Designing a minibinder for a putative pterin-4-alpha-carbinolamine dehydratase

The starting design is a 64-residue minibinder with this sequence: GPPPSDNDWNLTFKIEVDPDDPEDIERGKEEGEEGKSMFLSLLKAISPDADEINVSVELIKKKN

Its target is the putative pterin-4-alpha-carbinolamine dehydratase of Prochlorococcus marinus: MEPYLLRDEELKELVVKIPGWEIKSEQIQREFSFANFIEAFSFMTKVALICEKYNHHPNWENIYSKVIISLNTHDLGGITNLDQTLASEINKIFDQ

Backbone model:
């Protein structure tokens, strides 16, 4: 997938296409909550595999039963179609 | 350090501890290092071409 910066219309559509993600400056971010650390760690393991599949890696934090994931494309300096795609895949993992 | 890269891994494990309880601080350090060690091993195995793999542990205060 060749990344490109999302235009304003495409950014406006993100609230529908990737529910739960917020636009903050030059990135998108979502907090995921779990029952305990084991569930959070399991989620992070699955996300790591998907990130490697797309060769695109988030900035992320784990706080016991919570995971906060931030995505942007540093090479292009903003939010891209690759960020949107990865966020959608991460949502699919969470919704399982 | 080098500029951020889309091929870097940046993960922080934040562990809540009671700053007034030395045993709880030690628990937090041990749990954090265990999580870091496991995830770092995973990332090294699945991402051999990563520019940098940054996994860190941060102790933060529990709410009493």
């Amino acid at each position: 997938m060749e990344p490109y910066l999302l235009r304003d219309e495409e950014l406006k559509e993100l609230v529908v296409k990737i529910p739960g993600w917020e636009i903050k400056s030059e990135q998108i971010q979502r907090e995921f909550s779990f029952a305990n650390f084991i569930e959070a760690f399991s989620f992070m393991t699955k996300v790591a595999l998907i990130c490697e599949k797309y060769n695109h890696h988030p900035n992320w934090e784990n706080i016991y039963s919570k995971v906060i994931i931030s995505l942007n494309t540093h090479d292009l300096g903003g939010i891209t179609n690759l960020d949107q795609t990865l966020a959608s895949e991460i949502n699919k993992i969470f919704d399982q | 350090g080098p500029p951020p890269s889309d091929n870097d891994w940046n993960l922080t494990f934040k562990i809540e501890v009671d700053p007034d309880d030395p045993e709880d601080i030690e628990r937090g350090k041990e749990e954090g290092e265990e999580g870091k060690s496991m995830f770092l091993s995973l990332l090294k195995a699945i991402s051999p071409d990563a520019d940098e793999i940054n996994v860190s542990v941060e102790l933060i205060k529990k709410k009493n």

All structures and binding outcomes here are computed predictions, not measurements.

The binder lays its first strand alongside a target strand, with N10, T12 and K14 making backbone hydrogen bonds to target W60 and N62. Side chains from this strand and the binder's first helix cover a largely hydrophobic target surface that includes F41, M44, A48 and L49. Each design below is compared with the parent, meaning the best design so far.

Q: Binder I46, in the helix, rests against target A48 and L49. Does I46Y weaken or strengthen the association with the target?

A: It is predicted to weaken it, so the parent stays. The variant cannot be placed reliably, which leaves its contacts unknown. Tyrosine may be too bulky or polar for this aliphatic patch.

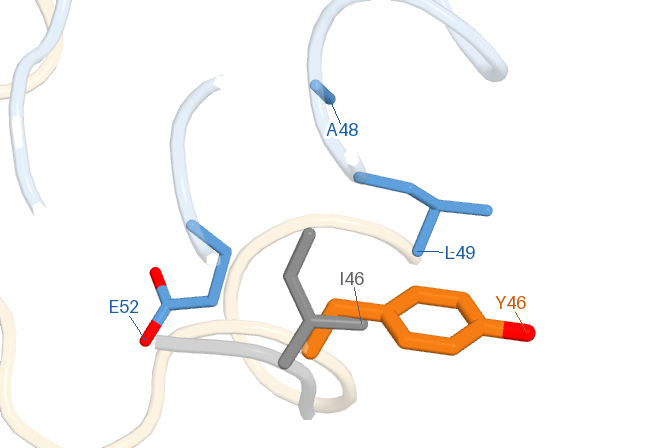
I46Y near target A48, L49 and E52, with the old side chain in gray, the new one in orange and target residues in blue. In every panel, a dashed line is a polar contact in that particular model; the description keeps to bonds found in a majority of the models.

Q: Binder L11, on the first strand, touches target W60 and E61. Does the L11M variant retain less affinity than the parent?

A: No, it is predicted to hold more, and it becomes the parent. Methionine keeps those neighbors and also reaches target M44 and N62, although binder F13 loses touch with M44. A longer, flexible side chain probably fills this space better than branched leucine.

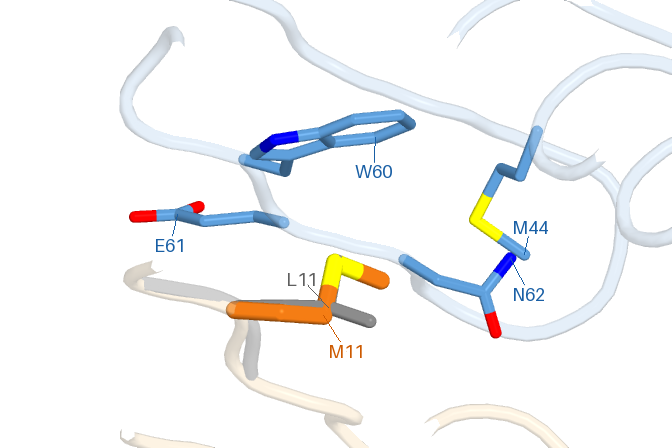
L11M among target M44, W60, E61 and N62.

Q: Binder loop residue D6 lies against target H56, T73 and H74 and hydrogen bonds with H57, H74 and the backbone of D75, whose negative charge is close to its own. On the strand, binder K14 forms a salt bridge with target E61. Is D6R/K14H worth making?

A: Probably not; binding is predicted to fall, and both substitutions are dropped. R6 finds no lasting partner. H14 keeps the backbone pairing and touches target I63, but meets E61 with a hydrogen bond in place of the salt bridge. Either substitution could be responsible.

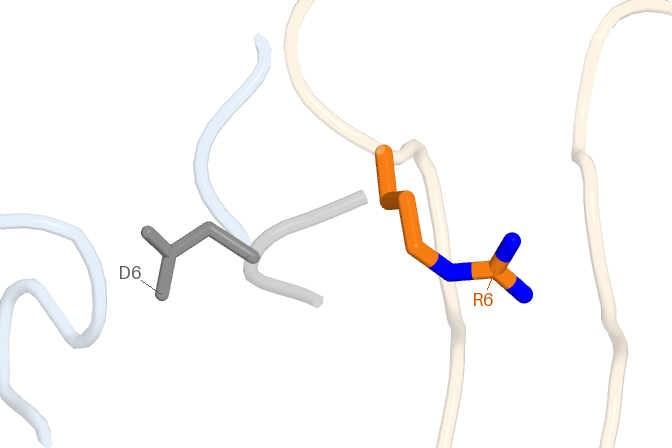
D6R, with the old binder overlaid on the new pose and no target residue near enough to draw.

Q: Binder L42, in the helix, sits on target T45. Is L42F likely to harm binding?

A: No, it is predicted to help, and it is carried forward. Phenylalanine spans target T45 and L49. Nearby, binder F39 picks up T45 and binder F13 regains target M44, suggesting that the larger ring tightens the whole hydrophobic cluster.

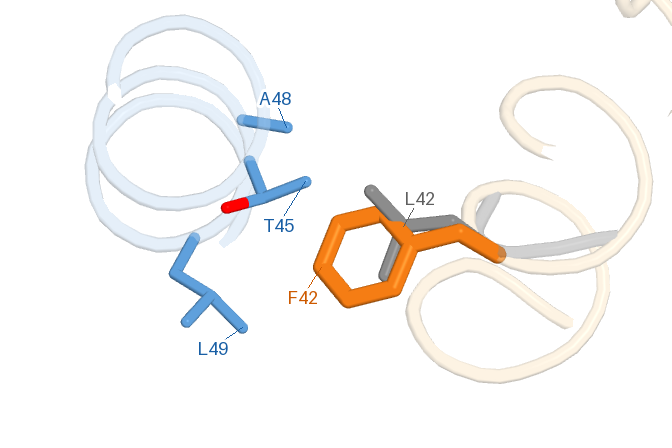
L42F beside target T45, A48 and L49.

Q: Binder F13, on the first strand, contacts target F37, M44 and N62, while I60, on the second, only grazes target I63. Is the binder worse than its parent after F13L/I60L?

A: Yes, it is expected to bind worse, and the parent stands. L60 still only grazes I63, while L13 keeps just N62. Binder M11 loses target M44 and E61, and binder F39 trades target T45 for F37. The missing ring at position 13 is a plausible cause, though this design cannot separate the substitutions.

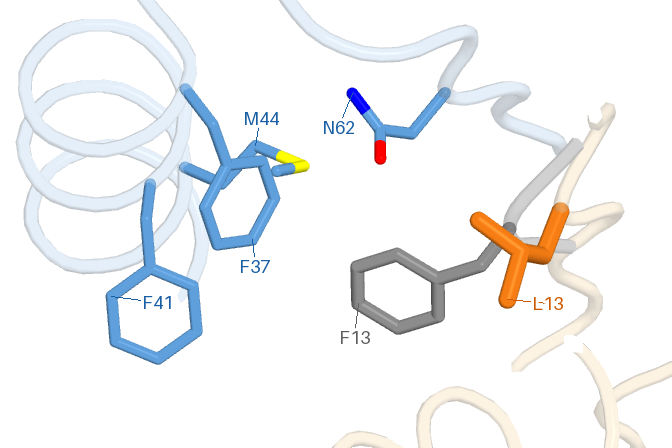
F13L with target F37, F41, M44 and N62.

Q: Binder F42 now covers target T45 and L49. Does F42S weaken or strengthen the association?

A: The modelled association weakens, so F42 stays. Serine merely brushes target F41, and binder F39 loses target T45, although binder I46 gains a contact with target E52. Taken with the leucine result, this suggests that position 42 benefits from a broad nonpolar surface.

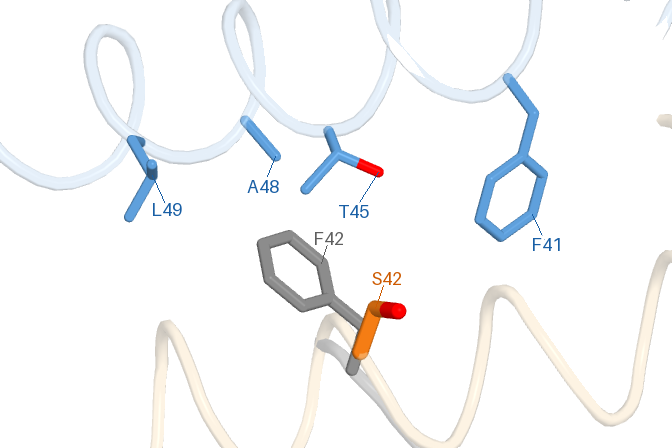
F42S with target F41, T45, A48 and L49.

Q: Binder D6 still has its hydrogen bonds around target H57, H74 and D75, and binder M38, in the helix, leans on target F41. Does the D6H/M38P variant retain less affinity than the parent?

A: No, its predicted affinity is higher, and both substitutions enter the parent. P38 still meets F41. H6 only skims H57, and binder N7 loses a backbone hydrogen bond to that residue, so the contacts offer no clear explanation. Removing a negative charge near D75 may help, or proline may favorably reshape the helix, but neither is tested alone. The loop's hydrogen bonds at least appear dispensable.

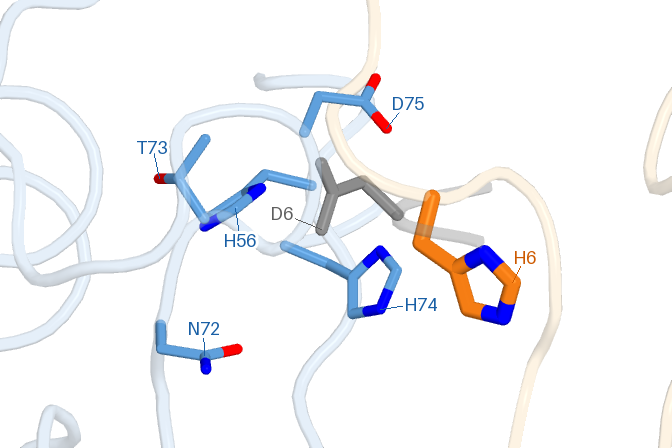
D6H near target H56, N72, T73, H74 and D75.

Q: Binder E16, on the first strand, lies against target I63 and Y64, with a backbone hydrogen bond to Y64. Would E16V be worthwhile?

A: Probably not; a large drop in binding is predicted, and E16 stays. Valine hardly reaches I63 and loses Y64, while binder M11 and F13 lose target N62 and F37, respectively. Valine generally suits strands, but it seems too short to hold this end of the interface.

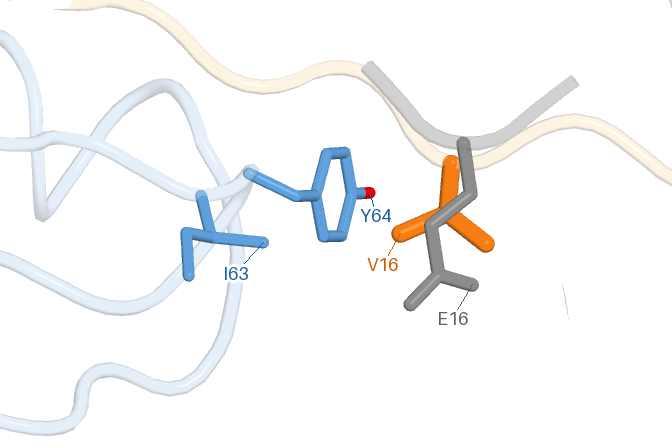
E16V beside target I63 and Y64.

Q: Binder K14 has its salt bridge to target E61 and pairs with the backbone of target N62. Is K14R likely to be harmful to binding?

A: Yes, it is predicted to be harmful, so lysine remains. Arginine preserves both interactions and also touches target I63, so the contacts do not explain the loss. Keeping a charge does not guarantee an equivalent design.

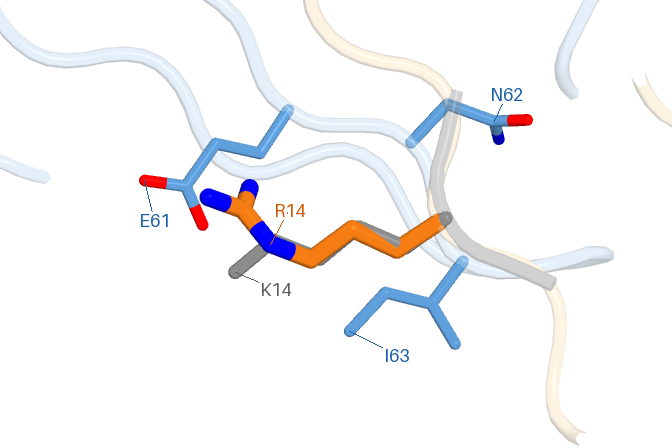
K14R with target E61, N62 and I63.

Q: Binder I15, next along the strand, makes only glancing contact with target Y64. Does I15Q leave a worse binder than the parent?

A: No, it is computed to bind better and becomes the new parent. Glutamine lies against Y64 and hydrogen bonds to it. Tyrosine offers both a ring and a polar group, so a longer side chain ending in an amide is probably a better match.

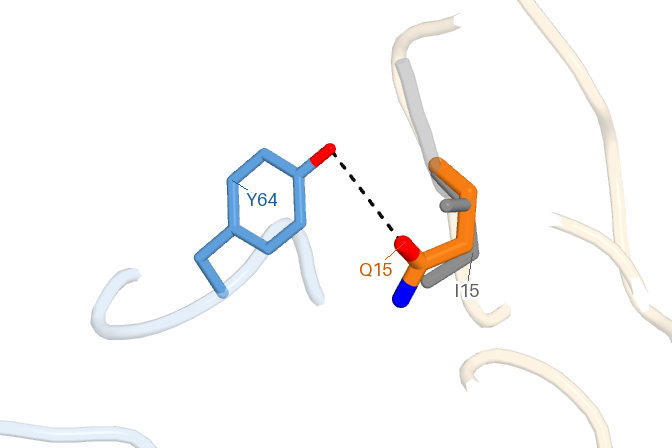
I15Q next to target Y64.

Q: On the same strand, binder W9 nestles among target A48, C51, H57 and W60, and N10 pairs with the backbone of W60. Does W9Q/N10Y weaken or strengthen the association?

A: It greatly weakens the predicted association, and neither substitution is kept. Q9 retains H57 and W60, even hydrogen bonding to the latter, but gives up A48 and C51. Y10 keeps the backbone pairing and adds target N59. Farther along, binder F13 and Q15 lose packing contacts. Removing tryptophan's large ring is a likely cause, though N10Y may contribute.

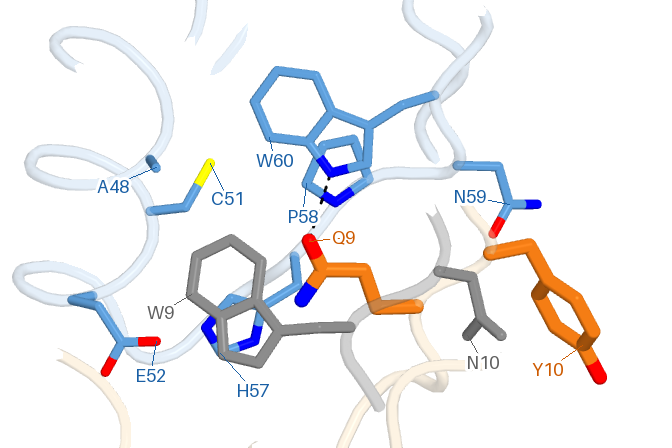
W9Q/N10Y among target A48, C51, H57, N59, W60 and their neighbors.

Q: Binder E16 still contacts target I63 and Y64. Does the E16F variant retain less affinity than the parent?

A: Yes, far less by prediction, and it is set aside. Phenylalanine rests on I63 but loses Y64 and the backbone hydrogen bond, and binder M11, F13 and K14 all shed packing contacts. With small and large hydrophobic replacements both faring badly, glutamate's flexibility or polarity probably matters beyond reach alone.

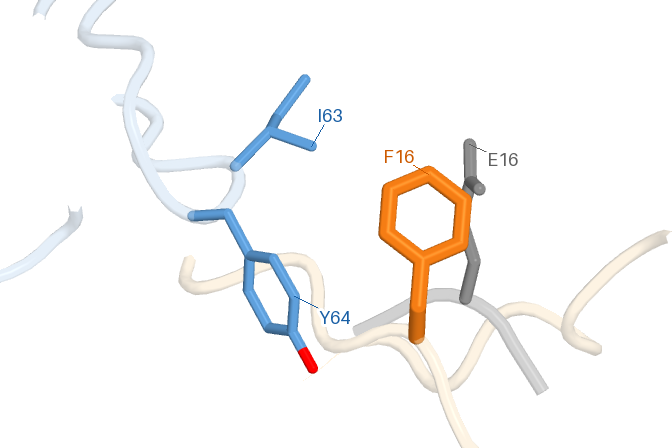
E16F beside target I63 and Y64.

Q: Binder P2, in the N-terminal loop, has no consistent contact with the target. Is P2N worth making?

A: Not for binding; essentially no change is expected, and the parent is kept. Asparagine hydrogen bonds to target N55, but a bond from a presumably mobile, water-exposed tail may bring little net benefit.

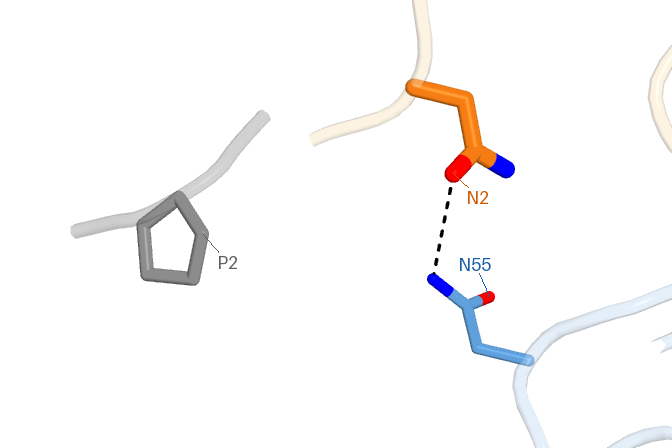
P2N near target N55, with the old binder overlaid on the new pose.

Q: Binder S47, in the loop after the helix, hydrogen bonds to target E52. Is S47R likely to harm binding?

A: Yes, the predicted harm is large, and serine stays. Arginine might seem a natural partner for glutamate, but no dependable bound arrangement emerges to show what it does. One possibility is that the site lacks room for so long a side chain.

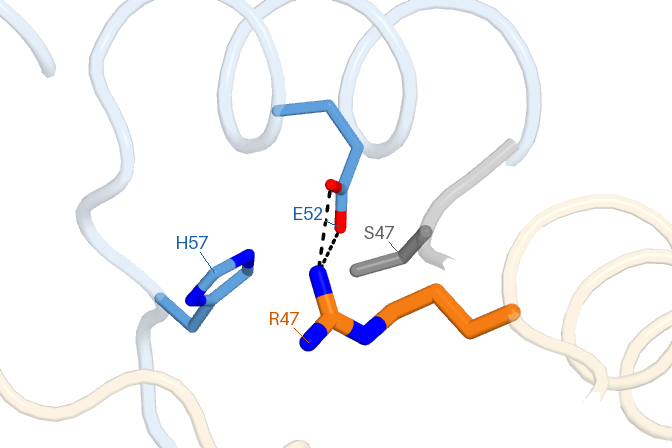
S47R with target E52 and H57.

Q: Binder P2 remains without a regular partner on the target. Is the binder worse than its parent after P2D?

A: No, it is predicted to bind about the same, and proline is retained. Aspartate also forms no persistent contact, which supports the idea that this position contributes little.

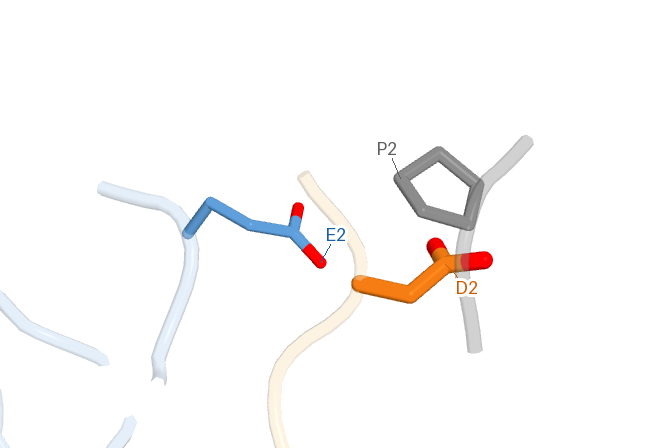
P2D with target E2.

Q: Binder I60, on the second strand, sits at the very edge of contact with target I63. Does I60E weaken or strengthen the association?

A: It sharply weakens the computed association, so I60 stays. Glutamate only brushes target Y64, yet binder M11 loses target E61 and binder F13 loses target F37 and M44. Isoleucine may support the binder's own fold, in which case a charge here could unsettle the strand that meets the target.

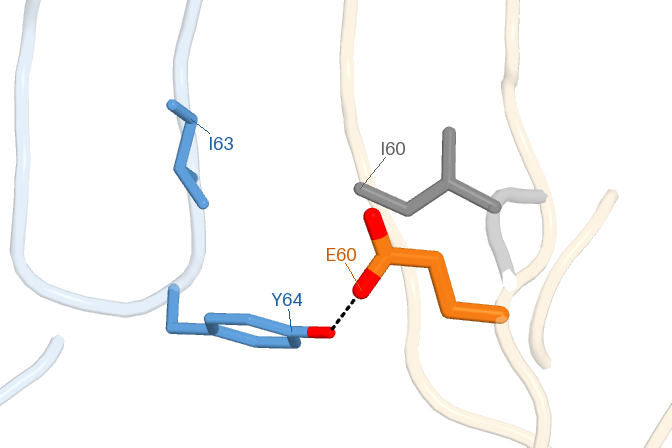
I60E near target I63 and Y64.

Q: Binder F39, in the helix, fits against target F41, M44, T45 and W60. Does the F39L variant retain less affinity than the parent?

A: Yes, its predicted affinity is much lower, and the parent stands. Leucine reaches only F41, and binder M11 and Q15 lose packing contacts too. The ring apparently bridges the target's helix and strand in a way that leucine cannot.

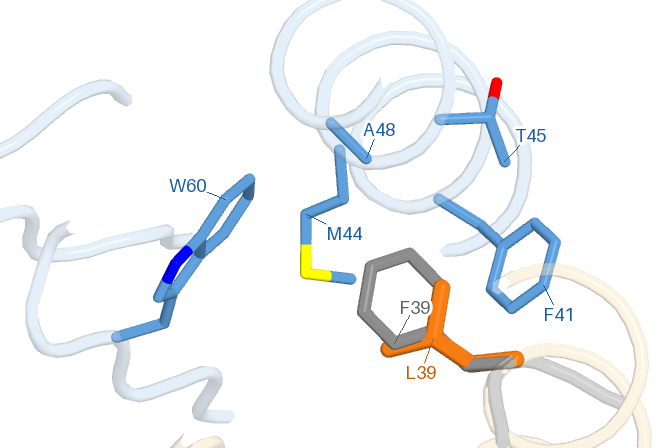
F39L among target F41, M44, T45, A48 and W60.

The best design overall carries D6H/L11M/I15Q/M38P/L42F and is predicted to bind far better than the start, with a confidently modelled interface. Its sequence is: GPPPSHNDWNMTFKQEVDPDDPEDIERGKEEGEEGKSPFLSFLKAISPDADEINVSVELIKKKN

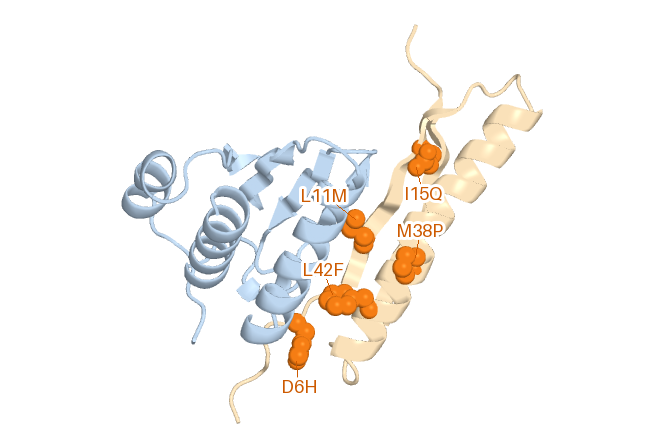
The final complex, with the target in pale blue, the binder in pale orange and side chains that differ from the start as orange spheres.

For this target, the predictions favor a binder strand whose backbone pairs with target W60 and N62 through positions 10, 12 and 14. Between and beside these, they favor large nonpolar side chains: flexible M11 reaching target M44, and probably aromatic W9 and F13, which were changed only in combination. The strand's far end does best with long polar residues: K14 against target E61, Q15 against Y64, and E16 against I63 and Y64.

On the binder's helix, the predictions favor aromatic F39 and F42 over the target surface from F41 to L49, followed by aliphatic I46 on target A48 and L49 and a small hydrogen-bonding S47 beside target E52. H6 and P38 are supported only as a pair, and position 2 appears to matter little. The changes to avoid are shrinking the aromatic residues, adding bulk at 46 or 47, exchanging K14 for arginine, making position 16 hydrophobic, and putting a negative charge at 60, even though that position scarcely meets the target.